# Reading mutations in a minibinder against a Kandleria DUF1934 protein

The target, a DUF1934 domain-containing protein from Kandleria: MRKKIYYKSLFDYGGQKDKIEYIELGTYIKEEEHQIRMSTKDGEMRIFYDDENVRLMHNQSMLRFKKGERILNHYKTVQGEIPLVSEVESLNHTKDTLRFIYHLYQGEAHVARVFLYVRMQEPGVYA

The starting design, a 72-residue minibinder: MSETYLSPEEREKRRRKRRRIAREVLERSGPKTPSDALQALLEEFRSRKNLLSDMVLHELIEFIFEYFEAQQ

Computed backbone of the complex, before any changes:
Amino acid sequence: MRKKIYYKSLFDYGGQKDKIEYIELGTYIKEEEHQIRMSTKDGEMRIFYDDENVRLMHNQSMLRFKKGERILNHYKTVQGEIPLVSEVESLNHTKDTLRFIYHLYQGEAHVARVFLYVRMQEPGVYA
Amino acid sequence: MSETYLSPEEREKRRRKRRRIAREVLERSGPKTPSDALQALLEEFRSRKNLLSDMVLHELIEFIFEYFEAQQ
Repeated sequence: MRKKIYYKSLFDYGGQKDKIEYIELGTYIKEEEHQIRMSTKDGEMRIFYDDENVRLMHNQSMLRFKKGERILNHYKTVQGEIPLVSEVESLNHTKDTLRFIYHLYQGEAHVARVFLYVRMQEPGVYA
Repeated sequence: MSETYLSPEEREKRRRKRRRIAREVLERSGPKTPSDALQALLEEFRSRKNLLSDMVLHELIEFIFEYFEAQQ
């Protein structure tokens, strides 16, 4: 189902906050889990989620999250992979929003706290 | 401002600057593993108050592996 997608992520690291925003026409699918897909200038993004789990995909890279657990991710690039640990702080969604706060660690070192917000609305007549 | 709204030329200029900083940091710190390299880069970018996002994080990790491959 086509949607106008407002995507915002806010990286908080050491008191500095950086923001990434996209406003794109994309797709929303709800089967066993929710799926948001959008193409951006930075590549394809896919978000899979349910009440406890999230998978964030950007091009070929993926981060996995599960409420109540720290997940070791082998974050892949073309030339290799690096271990990053993910942790869910909060995960809430409605029929047209996703609010997801998570942390990334490298070993025991905190990398960032990330606020992810997605809002979806009906596109125009021809969307 | 988000890089998603920059022209291709401005995005490439920012990417080149990040790669210059990253090379300097890795040459200065001399990390022995990719994980140590990422830690050094994150510390430097945090201290400079540079932007860090999922796109930049991925780019820095790619740079780390490129750097180590060139050291062979």

The site lies mostly on the target's strands. One stretch presents F11, Y13 and I20 beside the acidic D18 and E21, while another part offers Y75, T77, I82, Q106 and V111. The binder meets these surfaces mainly with its second and third helices, the loop between them and its N-terminal tail.

All structures and changes in binding described here are computed, not measured. Each mutant is compared with its parent, the best design up to that point. Mutations are always in the binder.

## L57V

Is predicted binding to the target preserved, improved or reduced following L57V?

It is reduced, so the starting design remains the parent. Binder L57, in helix 3, only grazes target L84 and L104, yet the mutant cannot be placed confidently on the target. Valine is shorter and branches at its β-carbon, which suits helices less well, so the cost may lie partly in the binder's own fold.

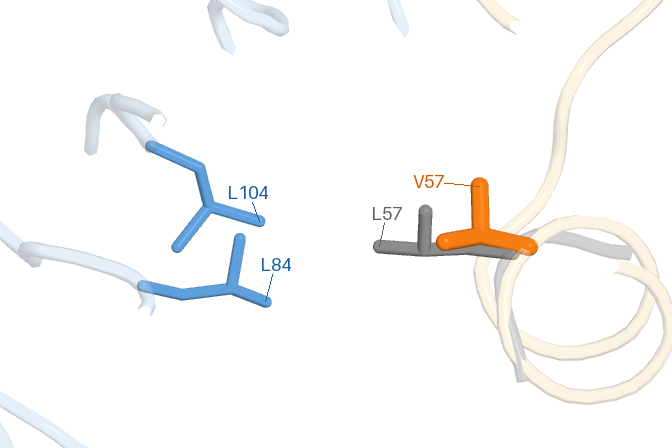
L57V laid onto the parent's pose near target L84 and L104, with the old side chain gray, the new one orange and target residues blue. Dashes in these pictures mark polar contacts in a single prediction; the text goes by what most predictions agree on, which may be fewer bonds.

## Q39R and S53P

A colleague expects the Q39R and S53P mutant to bind more poorly than the parent. Does the prediction agree?

Yes, and neither mutation is kept. In the parent, Q39 of helix 2 lightly touches target Q106 and A109, and loop residue S53 rests against target I20. No reliable pose emerges for the mutant. Arginine adds bulk and charge, while proline restricts the backbone just before helix 3; either could be responsible.

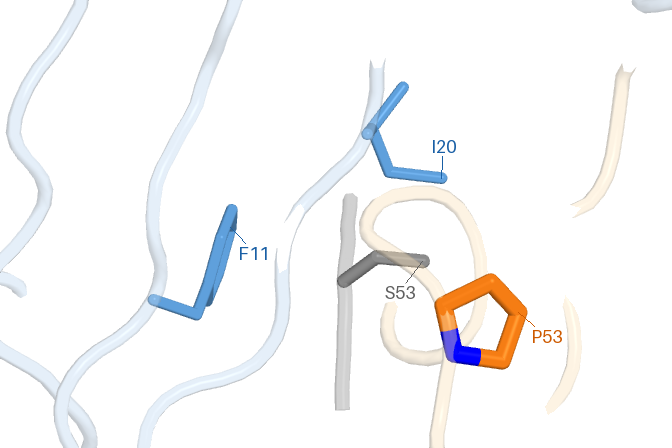
S53P laid onto the parent's pose beside target F11 and I20.

## I61Y

Is modelled binding gained or reduced with I61Y?

It is reduced, and isoleucine stays. From helix 3, I61 nestles against target Y75, T77 and I82. The mutant's placement is uncertain, but a plausible reading is that a long aromatic side chain with a polar tip overfills a space suited to compact isoleucine.

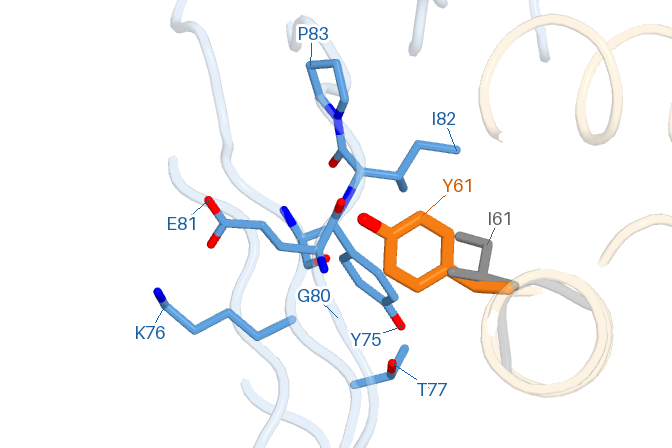
I61Y laid onto the parent's pose among target residues including Y75, T77 and I82.

## L6I and F65Y

Do L6I and F65Y together preserve, improve or reduce predicted binding?

They reduce it and are dropped. L6, in the binder's tail, has no consistent target contact, whereas F65 in helix 3 lies against target Q79, G80 and E81. Suspicion falls on tyrosine's added hydroxyl, which is costly to bury without a partner. However, the mutant has no dependable pose, and an effect of L6I cannot be excluded.

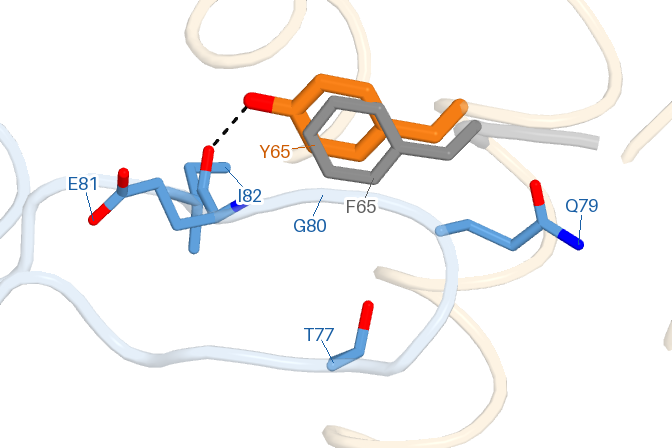
F65Y beside target T77, Q79, G80, E81 and I82.

## F65M

Is it true, as a colleague suspects, that F65M is predicted to bind more poorly than the parent?

Yes, so phenylalanine is retained. Its ring covers target Q79, G80 and E81, where glycine leaves the backbone accessible to a flat face. Methionine gives no convincing arrangement on the target. It is hydrophobic too, but flexible, which suggests that shape matters here as well as greasiness.

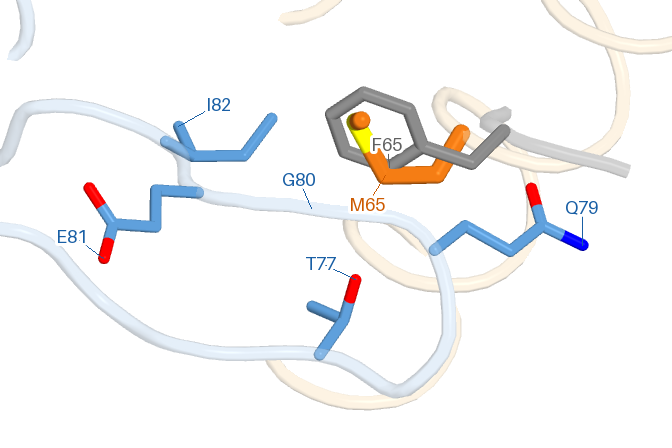
F65M next to target T77 and the stretch from Q79 to I82.

## L52I and D54V

Is computed binding gained or reduced with L52I and D54V?

Neither; it is about the same, and the parent stands. Binder loop residue L52 leans on target Y13 and makes backbone hydrogen bonds to Y13 and D18. I52 loses those bonds but touches both F11 and Y13. At binder position 54, in helix 3, aspartate and valine each contact target F11. Elsewhere, binder S53 gains a backbone hydrogen bond to target D18, and binder M55 reaches target H58. Gains and losses may cancel.

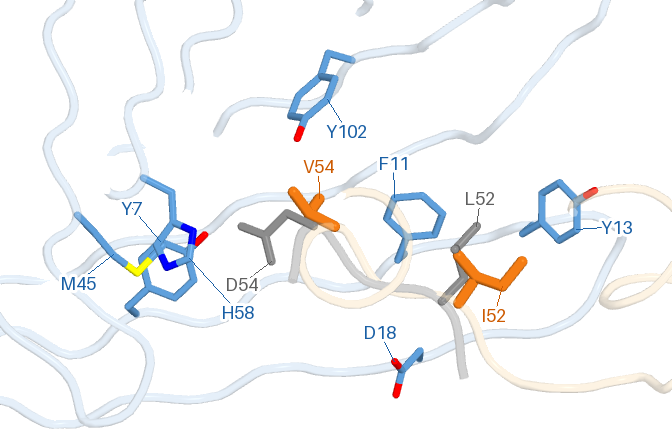
L52I and D54V with surrounding target residues, including F11, Y13 and D18.

## L42K

Following L42K, is predicted binding preserved, improved or reduced?

It is reduced, and the mutation is discarded. L42 in helix 2 makes a hydrophobic contact with target V111, while the lysine mutant finds no well-defined position. Burying a charged group against valine, which cannot compensate for the lost water, is the likely difficulty.

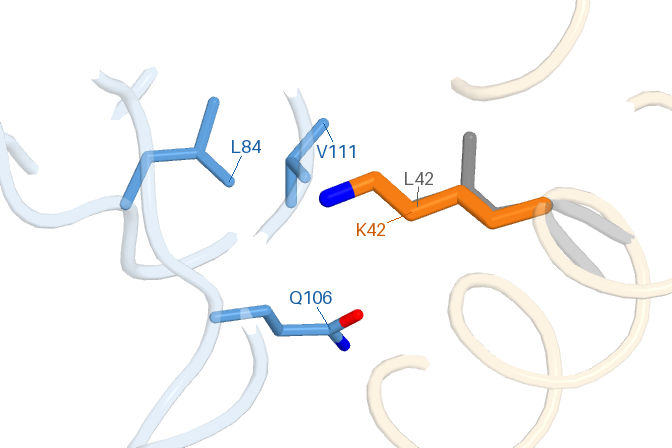
L42K laid onto the parent's pose near target L84, Q106 and V111.

## L38I

A colleague thinks L38I weakens binding. Is that what the calculation shows?

Yes, predicted binding falls, and leucine stays. L38 in helix 2 sits against target I82 and Q106; with isoleucine, the complex cannot be modelled with confidence. The side chains are isomers, so moving the branch toward the backbone probably disturbs the fit or the helix.

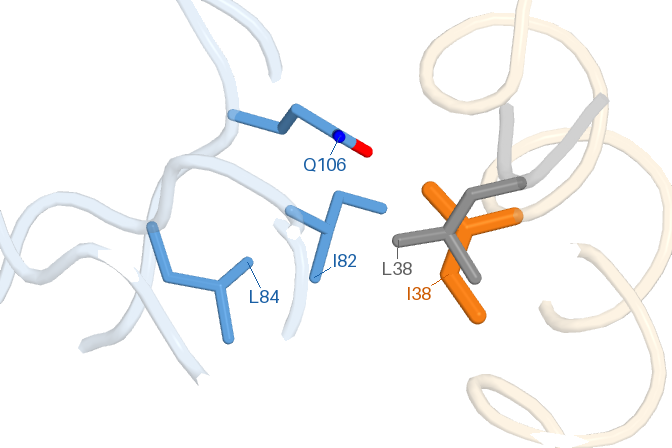
L38I beside target I82, L84 and Q106.

## M55L

Does M55L bring a gain or a loss in predicted binding?

It brings a large gain, and this mutant becomes the parent. M55 in helix 3 contacts target D42. Leucine keeps that contact and adds target I20, while binder L52 now reaches target F11. Leucine favors helices and is less flexible than methionine, so it may consolidate the hydrophobic packing over these strands.

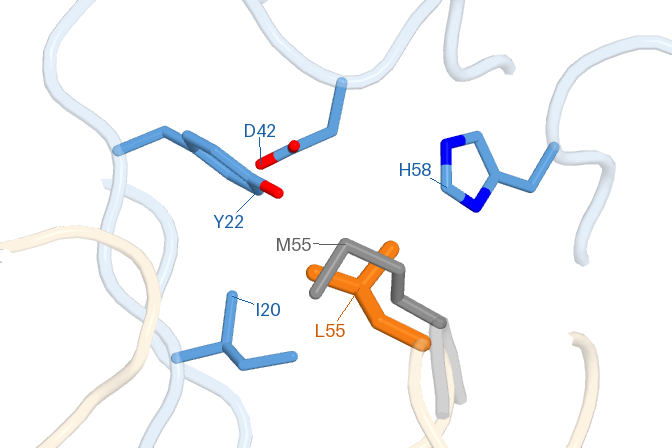
M55L among target I20, Y22, D42 and H58.

## L51P

Is modelled binding preserved, improved or reduced following L51P?

It is preserved, and the parent is unchanged. Leucine and proline both rest on target D18 from this binder loop position. The loop apparently accepts proline's constrained backbone, and leucine's larger hydrophobic surface may offer little beside an aspartate.

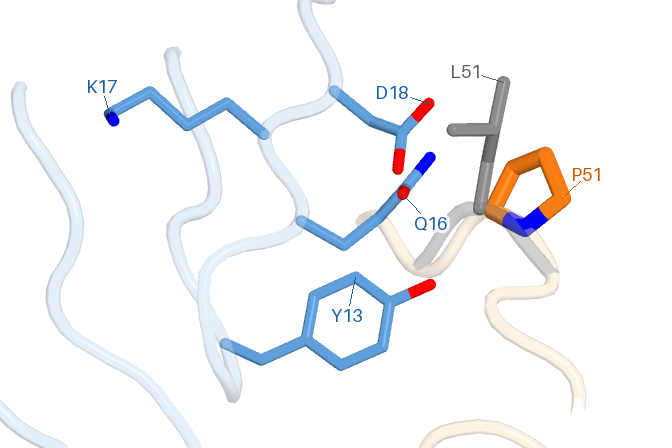
L51P near target Y13, Q16, K17 and D18.

## N50M

Does the prediction support a colleague's view that N50M binds more poorly than the parent?

No, predicted binding is comparable, and the mutation is not adopted. In this parent, loop residue N50 has no persistent target contact, and methionine merely brushes target Y13. The side chain seems too peripheral to matter much.

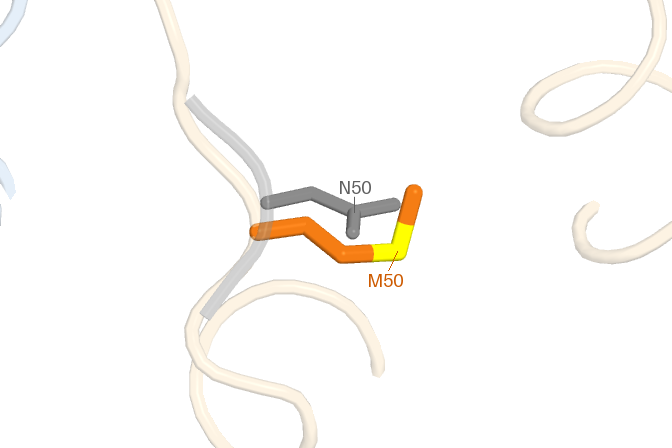
N50M, with no target residue close enough to be drawn.

## D54L

Is predicted binding gained or reduced with D54L?

It is gained, and D54L joins M55L in the parent. Binder D54 contacts target F11; leucine keeps F11 and extends to target L63, although binder H58 loses its hydrogen bond to target S61. A nonpolar side chain plausibly suits this hydrophobic patch better than a carboxylate. Reach may also count, since the shorter valine, tested alongside L52I, brings neither the L63 contact nor a net benefit.

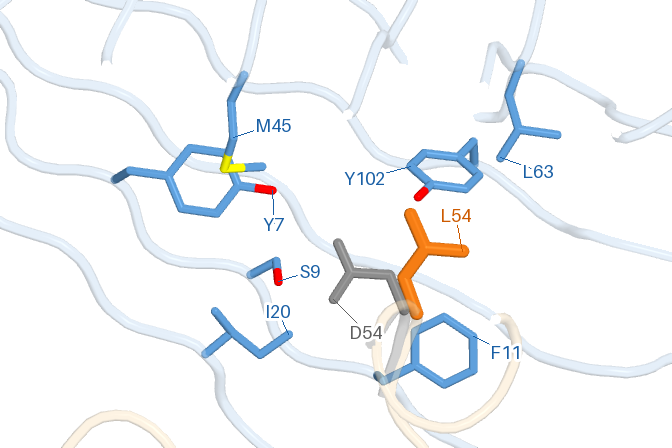
D54L among target residues including F11, I20 and L63.

## R46K and S53N

Is computed binding preserved, improved or reduced following R46K and S53N?

It is improved, and both pass into the parent. In helix 2, R46 lies against target Y13 and hydrogen bonds to the backbone of target H110, whereas lysine contacts Y13 and G14. In the binder's loop, S53 touches only target I20, but asparagine spans F11, D18 and I20 and hydrogen bonds to D18. The bond from binder H58 to target S61 also returns. This mutant alone cannot divide the credit between its mutations.

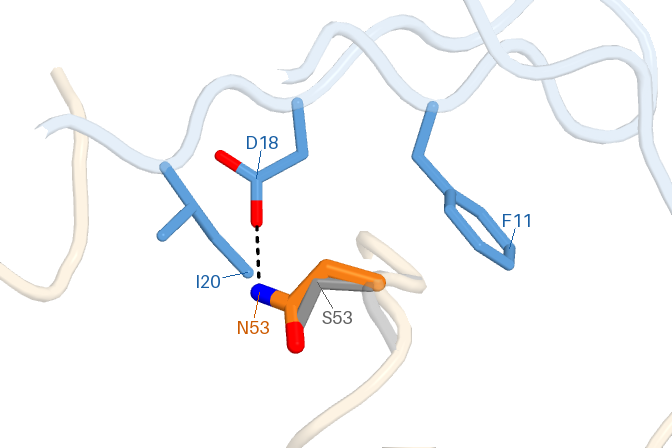
S53N beside target F11, D18 and I20.

## K46R

A colleague expects the reversal K46R to weaken binding. Is that so?

No, predicted binding is comparable, and the parent keeps lysine. Arginine retains target Y13 and trades the G14 contact for a hydrogen bond to the H110 backbone, while binder H58 loses its bond to target S61. Because binder N53 is still present, this comparison points to S53N as the source of the preceding gain, probably because its amide can pair with target D18 while adding packing.

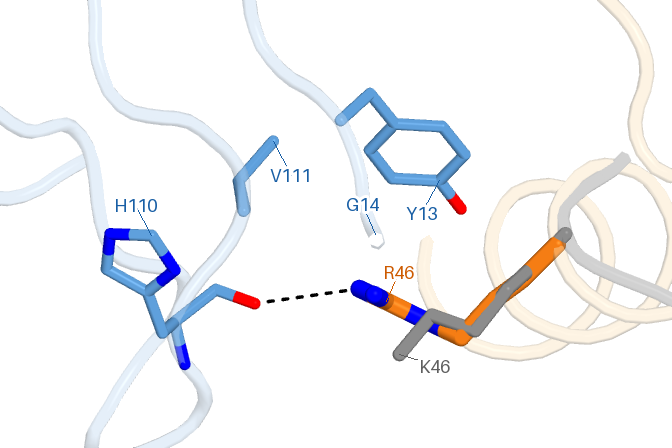
K46R near target Y13, G14, H110 and V111.

## K46R and N50M

Is modelled binding gained or reduced when K46R and N50M are combined?

Neither; it is essentially unchanged, and the parent stays. Binder K46 touches target Y13 and G14, while arginine here holds only Y13. Binder N50 skims Y13 in this parent, and methionine makes no lasting contact. Both positions again appear tolerant.

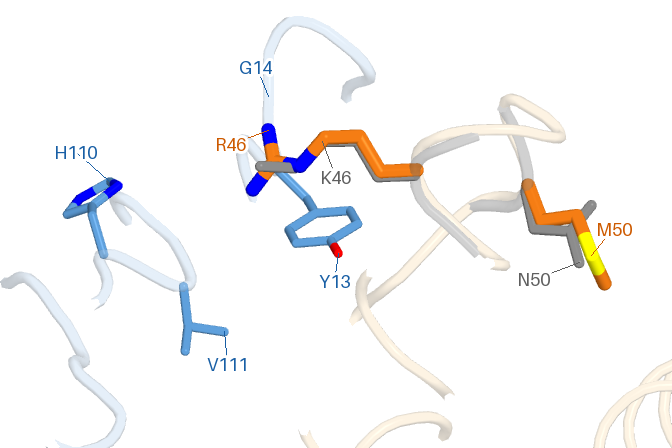
K46R and N50M with target Y13, G14, H110 and V111.

## L51P in the current parent

With N53 and L54 now nearby in the binder, does L51P preserve, improve or reduce predicted binding?

It preserves it and is not carried forward. Proline again takes over leucine's contact with target D18. Farther away, binder F65 loses touch with target I82, at no evident overall cost.

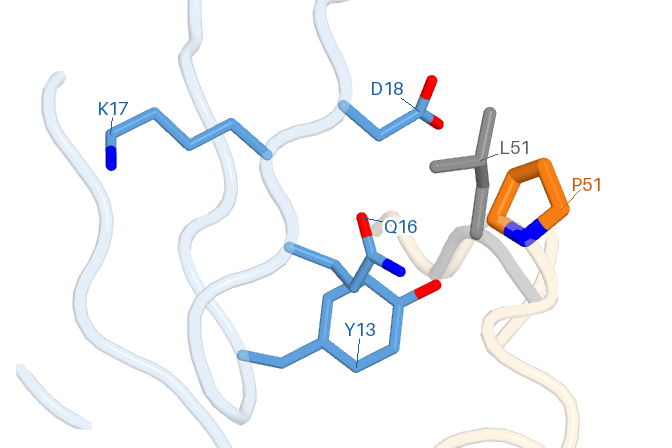
L51P beside target Y13, Q16, K17 and D18.

## R11K and L52R

Is it true, as a colleague thinks, that the R11K and L52R mutant is predicted to bind more poorly than the parent?

Yes, far more poorly, and both mutations are rejected. R11 in helix 1 forms a salt bridge with target D42; lysine loses it while staying near the like-charged target K41. Binder L52 covers target F11 and Y13, but arginine lies against D18 instead, and binder L51 takes over the aromatic contacts. In the binder's tail, S2 loses target K19, and T4 loses both target I20 and its hydrogen bond to the E21 backbone. A charge at a hydrophobic position may be rearranging the loop, but its effect cannot be separated from the lost salt bridge.

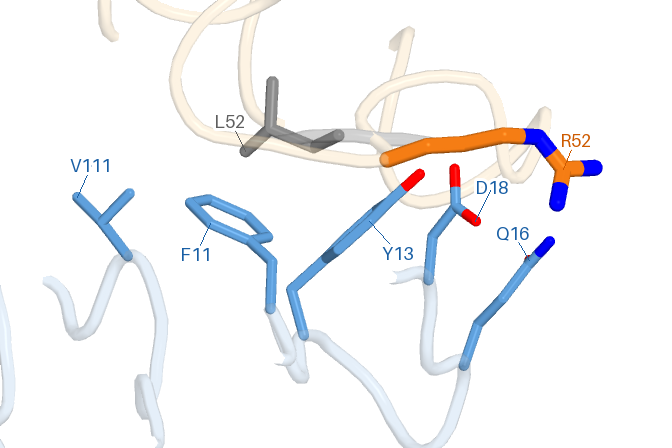
L52R among target F11, Y13, Q16, D18 and V111.

## What this target wants from a binder

The best design carries R46K, S53N, D54L and M55L: MSETYLSPEEREKRRRKRRRIAREVLERSGPKTPSDALQALLEEFKSRKNLLNLLVLHELIEFIFEYFEAQQ

Its interface is modelled with confidence, and it is predicted to bind far better than the starting design.

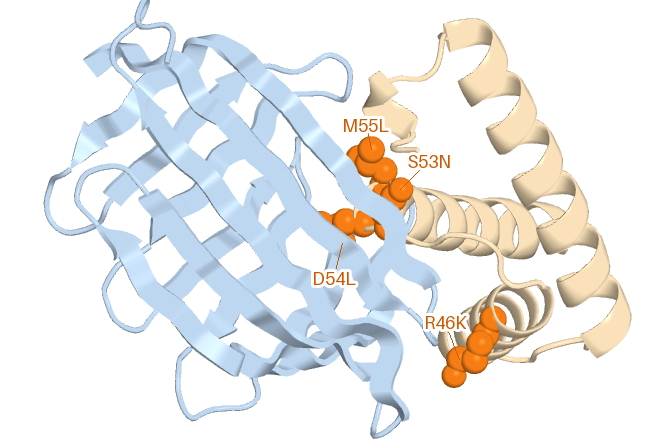
The final complex, with the target pale blue, the binder pale orange and the side chains that differ from the start as orange spheres.

The predictions favor hydrophobic cover over target F11, Y13, I20 and L63, supplied by leucines at binder positions 52, 54 and 55, with asparagine at 53 to hydrogen bond to target D18. Across the rest of the site, they favor keeping binder L38 against target I82 and Q106, L42 against target V111, I61 against target Y75, T77 and I82, and F65 over target G80. Binder L57 is also best left as leucine. The binder's tail, R11 and H58 add polar contacts, though none is tested alone.

Binder positions 46, 50 and 51 tolerate the alternatives tried. The predictions disfavor lysine at 42, the β-branched replacements at 38 and 57, tyrosine at 61 and methionine at 65. Arginine at 52, proline at 53 and tyrosine at 65 also warrant caution, although each is seen only alongside another mutation.